Student: The target is a fungal-type protein kinase domain-containing protein from Aspergillus: MAPNPASAFSRLIALLSALRAVTPHSTESPVSILWTNICIVFFPLASGFKFYNKQTVRHPNQEVDCVILQVSAVTSSFTDPQEKVIRIMQCKRPSKDTPEWESARAQLAQYCEGNANRTSRIFGATAIGTKVRFWRYDHLILAPLIPEVDTCDFVDGNSGYQAERCLEYIRGTGWDWAQSGVRLPSGGEGGSD

The starting nanobody, numbered sequentially, is: QVKLEESGGGSVQAGGSLRLSCAASGHTYRILGMGWFRQVPGKEREGVARITTEKGLKWYADSVRDRFTISQDNAKNTVYLQMNSLKLEDTAIYYCTLVLEKDPRNPRPYEVWGQGTQVTVSS

Folding the sequences together gives this model.
């Protein structure tokens, strides 16, 4: 299937190379390289973003368990810069194991709780290999970023491009999400489907 | 259709206490969490407290931490907010919130909001 010509993977050969280095039997290292470079492309320092990564290990063998990638947005004030964490992500090596997705979601929720540091809203992501799920964290509740979109895969032309749309949405709205809540409809009516 | 019955609001002097209750009834999807937001007229609404139903994790706004306590009775689908040491700035309309999930296989959680209950704190 031809890739979307607007995709970053169609325009940036080094990003495509990082994607192709991830195979079903990859260790964490190719996955970490892929997602680090995705972060560089979608959350550039020149646009007021910075990120932090950290590896976690399993005891006792010290094998890498996952990589945490955190993005902050920073205001352009040099005299009083403000910053907010806008996205926390967990990446793991490729796996076919369905319970790994629930484990990843649970770990993401814990990172959101700990990193919220009194903030109530952060976007999230869980990745296993080239596959990713996007989340929004809102006052202890982790919900899918886009209803009806479950797993995106960068090797798939359609869902891979959808993942890029999700990353752009997070870049564009992450500050406002961290700062603002859902406003009530006029008249105080309850929520609905 | 889910309905929320809110009670426990009213007027109290600063330093006093109130206890808010919110009971959910009607069509019952899986409840992920329950809590309160509040709104002072002319300002944006803000979160006050939330509790998750499965693990009982609690979140509080910094302005109410150590003074308010959220708790739940899952058998009655009811959430409680004990508000102690009330201050003038706690004066607001308090909205009960409920987070529902229709289908865990295609999760799309959504919030249901109560009509609101007035809490007024006077000196």
């Amino acid at each position: 299937m031809a890739p979307n010509p607007a995709s970053a993977f169609s325009r940036l050969i080094a990003l495509l190379s990082a994607l192709r280095a991830v195979t079903p039997h990859s260790t964490e290292s190719p996955v970490s390289i892929l997602w680090t470079n995705i972060c560089i492309v979608f959350f550039p320092l020149a646009s007021g973003f910075k990120f932090y990564n950290k590896q976690t290990v399993r005891h006792p063998n010290q094998e890498v368990d996952c990589v945490i990638l955190q993005v902050s947005a920073v205001t352009s004030s040099f005299t009083d810069p403000q910053e907010k964490v806008i996205r926390i992500m967990q990446c793991k090596r490729p796996s076919k194991d369905t319970p790994e997705w629930e484990s990843a979601r649970a770990q993401l929720a814990q990172y959101c709780e700990g990193n919220a540091n009194r903030t109530s809203r952060i976007f999230g992501a869980t990745a296993i290999g080239t596959k990713v799920r996007f989340w929004r964290y809102d006052h202890l509740i982790l919900a899918p970023l886009i209803p009806e979109v479950d797993t995106c895969d960068f090797v798939d032309g359609n869902s891979g491009y959808q993942a890029e749309r999700c990353l752009e949405y997070i870049r564009g709205t992450g500050w406002d999400w961290a700062q603002s809540g859902v406003r009530l409809p006029s008249g105080g009516e309850g929520g609905s489907d | 259709q889910v309905k929320l019955e809110e009670s426990g609001g009213g007027s109290v002097q600063a330093g006093g206490s109130l206890r808010l209750s919110c009971a959910a009834s009607g069509h019952t999807y899986r409840i992920l969490g329950m809590g309160w937001f509040r709104q002072v007229p002319g300002k944006e609404r803000e979160g006050v407290a939330r509790i998750t139903t499965e693990k009982g994790l609690k979140w509080y706004a910094d302005s109410v931490r150590d003074r308010f306590t959220i708790s739940q009775d899952n058998a009655k689908n009811t959430v409680y907010l004990q508000m102690n040491s009330l201050k003038l700035e706690d004066t607001a309309i308090y909205y009960c919130t409920l987070v529902l999930e229709k289908d865990p296989r295609n999760p799309r959680p959504y919030e249901v909001w109560g009509q609101g209950t007035q809490v007024t704190v006077s000196s």

Tutor: Every structure and binding effect here is a computer prediction, not a measurement.

Student: What happens with alanine in place of the binder's Pro107, in CDR3, which grazes the target's Pro144?

Tutor: The modelled interface deteriorates, and no reliable pose emerges. So faint a contact hardly explains this; the loop's shape may be responsible.

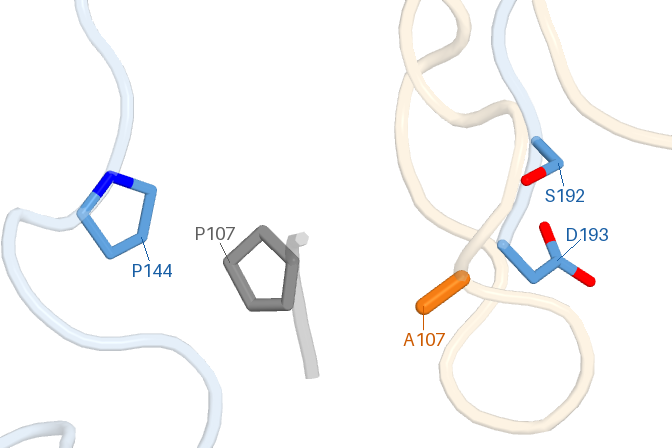
Alanine replacing Pro107 near target Pro144, with old side chains gray, new ones orange and target residues blue. The close-ups each come from a single predicted structure, whose polar contacts are dashed; the discussion ignores those that don't recur across predictions.

Student: And arginine in place of Asn106, a CDR3 residue without lasting target contact?

Tutor: This candidate scores above the start and becomes the incumbent, the best so far. Arg106 finds no lasting partner either, but the pose shifts: binder Pro109 gains target Ile141, while binder Asp62 loses its salt bridge to target Arg118. Any benefit seems indirect.

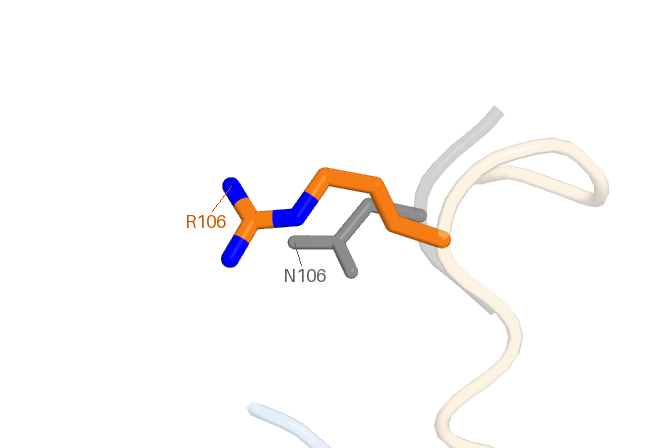
Arginine replacing Asn106, with no target residue close enough to draw.

Student: CDR3's Pro109 now rests on the target's Ile141, Ala143 and Pro144. What about valine in its place?

Tutor: The modelled interface improves, so valine stays. It keeps only Ala143, while binder Pro107 settles against target Pro144. Removing the proline ring may let the loop fit this nonpolar stretch better.

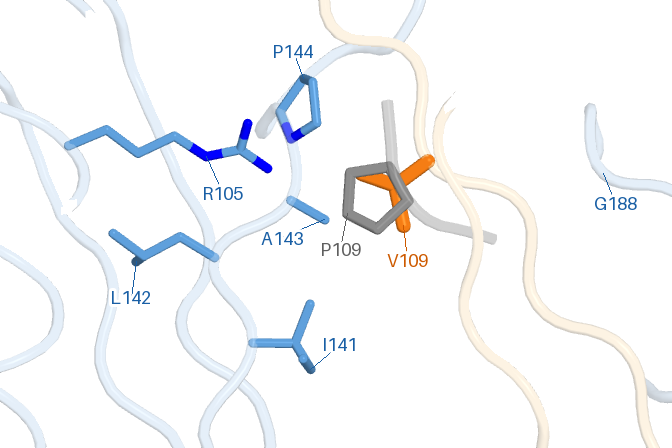
Valine replacing Pro109 near target Ile141, Ala143 and Pro144.

Student: What about asparagine in place of CDR1's Gly33, which brushes the target's Ile141?

Tutor: It scores far below the incumbent, with no dependable pose. A larger, polar side chain probably fits badly beside that hydrophobic residue.

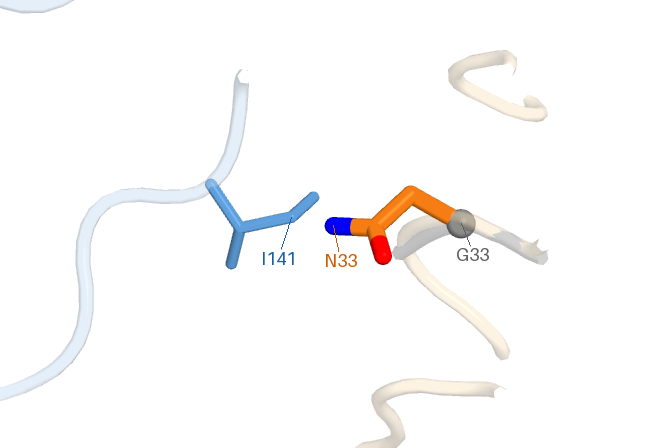
Asparagine replacing Gly33 beside target Ile141.

Student: Take tryptophan in place of CDR1's Leu32, which lies against target Ile141, and arginine in place of CDR3's Pro104, which skims target Glu102.

Tutor: The modelled interface deteriorates sharply. Trp32 reaches the target's Arg105 and Ile141, while Arg104 has no stable partner. The pose moves, and losses include binder Arg50's hydrogen bond to target His139 and binder Trp59's contact with target Ser120. The bulky ring may displace the binder, but either replacement could be responsible.

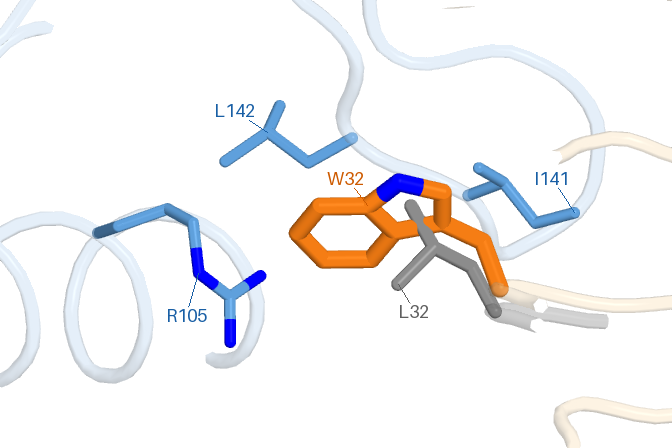
Tryptophan replacing Leu32 near target Arg105 and Ile141.

Student: And lysine in place of both Arg105 and Arg108 in CDR3? The first lightly touches target Glu102, Arg133 and Asp150, the second Pro147 and Glu148.

Tutor: The candidate scores level with the incumbent, which stays. Lys105 has no persistent contact, and Lys108 just grazes Glu148. Keeping the positive charges may suffice at these marginal positions.

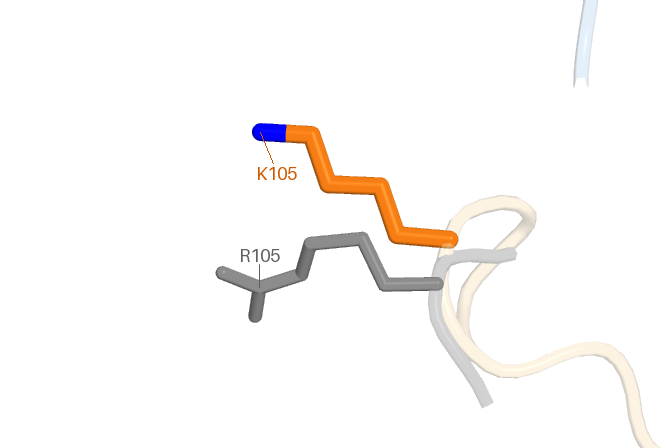
Lysine replacing binder Arg105, with no target residue close enough to draw.

Student: CDR2's Trp59 lies against the target's Ser120, His139 and Leu140. What does serine in its place do?

Tutor: It falls far below the incumbent, and no trustworthy pose remains. Serine presumably cannot cover the surface that the broad aromatic ring buries.

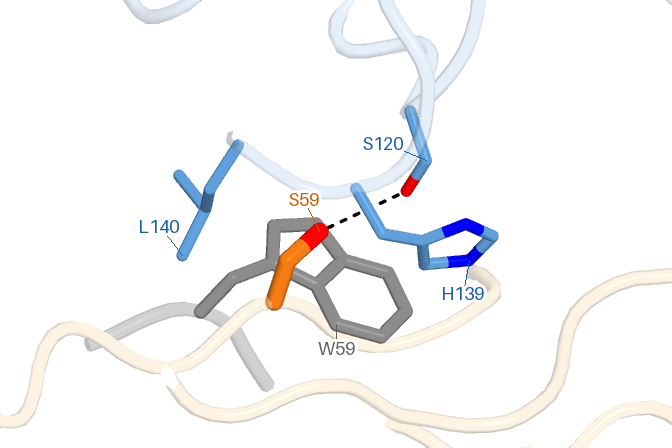
Serine replacing Trp59 near target Ser120, His139 and Leu140.

Student: How about glutamine in place of CDR3's Glu101, which forms a salt bridge with the target's Arg105?

Tutor: The modelled interface holds steady, and the incumbent remains. Gln101 has no lasting contact; binder Arg108 gains target Pro147, while binder Leu32 leaves target Ile141. The salt bridge appears dispensable.

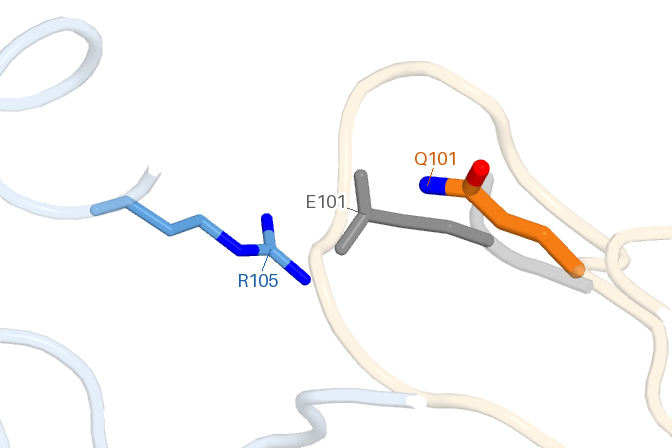
Glutamine replacing Glu101 near target Arg105.

Student: In CDR3, what about phenylalanine in place of Val99, which rests on target Ile141, with serine in place of Glu111, which brushes target Ser192?

Tutor: That pair scores below the incumbent. Phe99 still meets Ile141, and Ser111 has no regular partner. Despite some gains elsewhere, the binder's framework Phe37 loses target His139, and its Arg50 loses Ile141. Crowding by the ring is plausible, though the two effects cannot be separated.

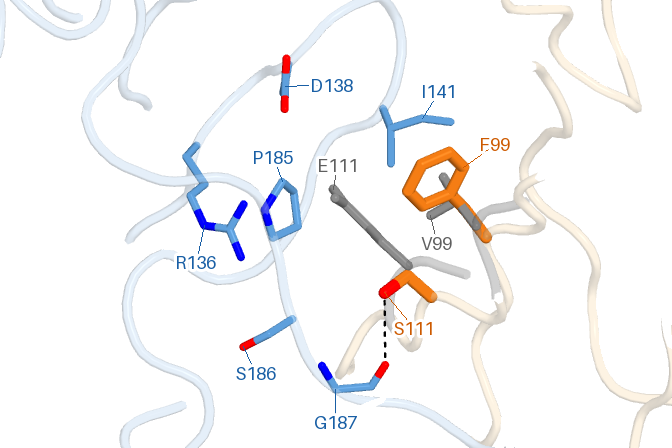
Phenylalanine replacing Val99 and serine replacing Glu111, near target Arg136, Asp138 and Ile141.

Student: And arginine in place of CDR2's Lys58, which skims the target's Leu140?

Tutor: The modelled interface is essentially unchanged, so lysine stays. Arginine makes the same faint contact, suggesting a peripheral position.

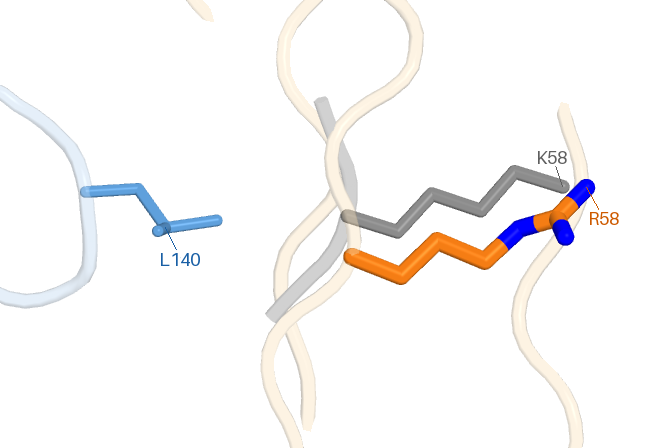
Arginine replacing Lys58 near target Leu140.

Student: Consider leucine in place of Lys102, which has no stable contact, and serine in place of Pro104, which grazes target Glu102, both in CDR3.

Tutor: They score alongside the incumbent and are not kept. Both positions touch as little as before. Binder Arg106 gains a salt bridge to target Asp150, and binder Arg105 a backbone hydrogen bond to target Arg133, but binder Pro107 leaves target Pro144. These changes may cancel out.

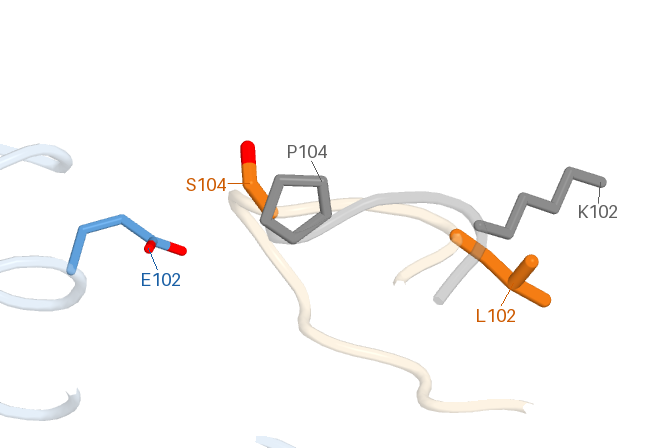
Leucine replacing Lys102 and serine replacing Pro104, near target Glu102.

Student: CDR2's Arg50 hydrogen-bonds to the backbone of target Asp138 and His139 and presses against His139 and Ile141. What about isoleucine in its place?

Tutor: The modelled interface deteriorates. The pose shifts, and Ile50 only brushes His139 and Leu140. A short, branched side chain probably lacks the reach to fill this space.

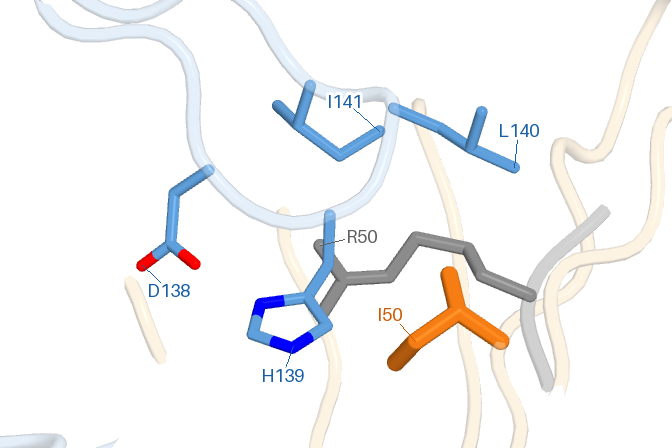
Isoleucine replacing Arg50 beside target Asp138, His139, Leu140 and Ile141.

Student: What of alanine in place of Gly33, which brushes target Ile141, with glycine in place of Pro107, now lying against target Trp135 and Pro144?

Tutor: This candidate scores above the incumbent and succeeds it. In a shifted pose, Ala33 nestles against Ile141, while Gly107 merely skims its surroundings. Binder Leu32 and Arg50 leave Ile141, and binder Glu101 loses its salt bridge. A methyl group may fit where asparagine cannot, but this pair alone cannot assign credit.

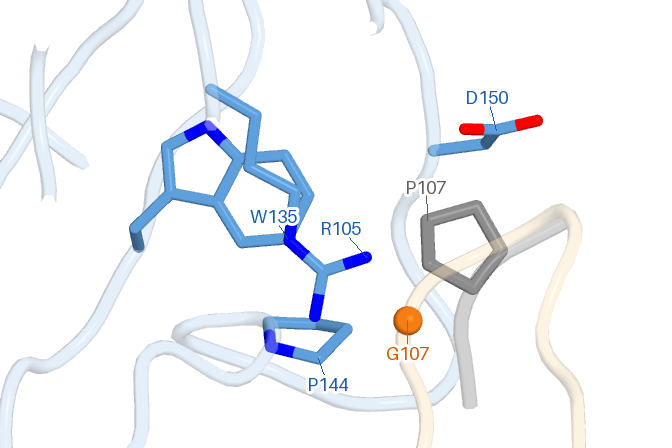
Glycine replacing Pro107 near target Arg105, Trp135, Pro144 and Asp150.

Student: And threonine in place of Lys58, still just touching the target's Leu140?

Tutor: It scores about the same, leaving the incumbent in place. The light touch persists, so neither length nor charge seems important here.

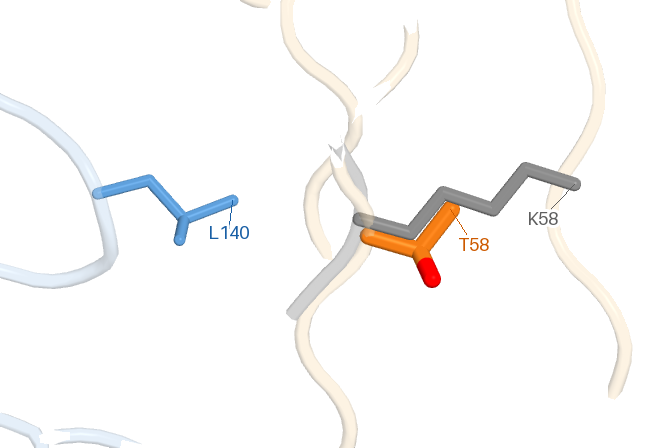
Threonine replacing Lys58 near target Leu140.

Student: Suppose that same replacement accompanies glycine in place of Ala33, which sits against the target's Ile141?

Tutor: The modelled interface deteriorates. Gly33 only grazes Ile141, and Thr58 still skims Leu140. The pose moves, and despite new salt bridges elsewhere, binder Phe37 and Arg50 lose their hold on target His139. Since threonine alone is neutral, the missing methyl is the likely cause, and Ala33 stays.

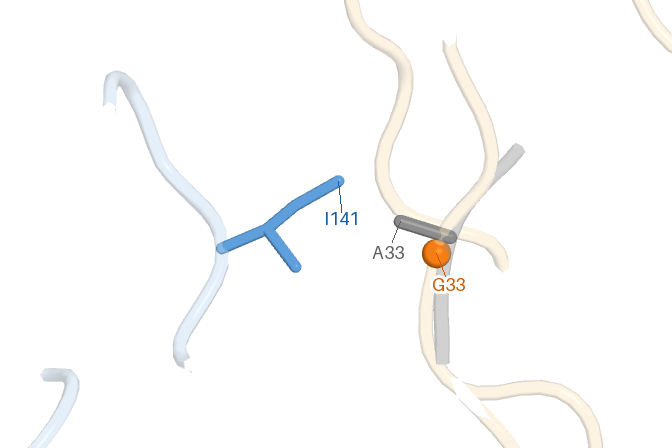
Glycine replacing Ala33 beside target Ile141.

Student: What about methionine in place of Arg50 and alanine in place of Thr52, in CDR2? Both rest on target Leu140, and Arg50 also meets His139 and keeps its hydrogen bonds.

Tutor: The candidate scores on a par with the incumbent, which stands. Met50 lies against His139 and Leu140 without those bonds, and Ala52 just brushes Leu140. Binder Leu32 regains target Ile141, Leu57 meets target Leu140, and Lys55 pairs with target Glu113. A long, flexible side chain may suffice at position 50, though these gains could mask a cost.

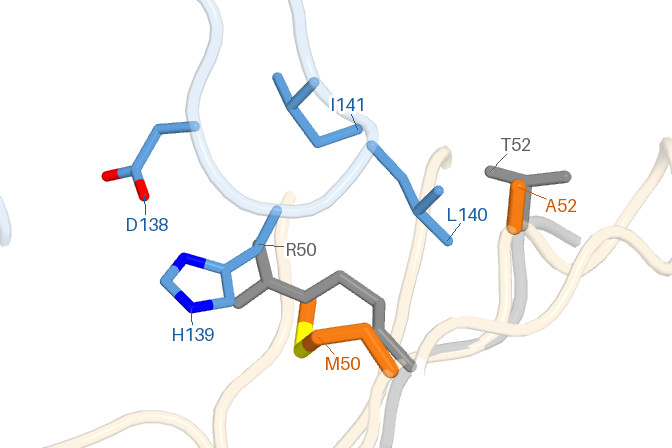
Methionine replacing Arg50 and alanine replacing Thr52, near target Asp138, His139, Leu140 and Ile141.

Student: Which design comes out best overall?

Tutor: The one carrying Ala33, Arg106, Gly107 and Val109. It scores far above the start, with a moderately confident predicted interface: QVKLEESGGGSVQAGGSLRLSCAASGHTYRILAMGWFRQVPGKEREGVARITTEKGLKWYADSVRDRFTISQDNAKNTVYLQMNSLKLEDTAIYYCTLVLEKDPRRGRVYEVWGQGTQVTVSS

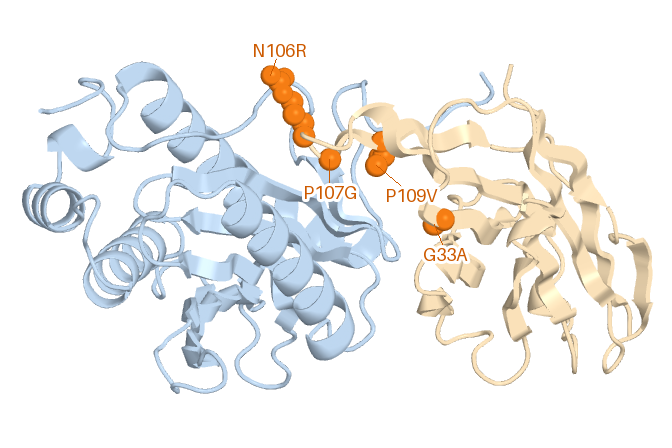
The final complex, target pale blue and binder pale orange, with side chains that differ from the start as orange spheres.

Student: So what does this target want from a binder?

Tutor: The predictions favor close packing around the target's His139, Leu140 and Ile141. On the binder, that means a broad aromatic at 59, a long side chain such as arginine at 50, and small alanine at 33, with Phe37 and Val99 alongside. In CDR3, they favor valine at 109, against target Ala143, and arginine at 106, which ends up against target Asp150. Position 58 is tolerant, and extra salt bridges bring no dependable gain.

They disfavor serine at 59, isoleucine at 50 and asparagine at 33. Alanine at 107 also fares poorly, although glycine is accepted there alongside Ala33. Large aromatics at 32 or 99 look risky too, but that evidence comes only from paired replacements.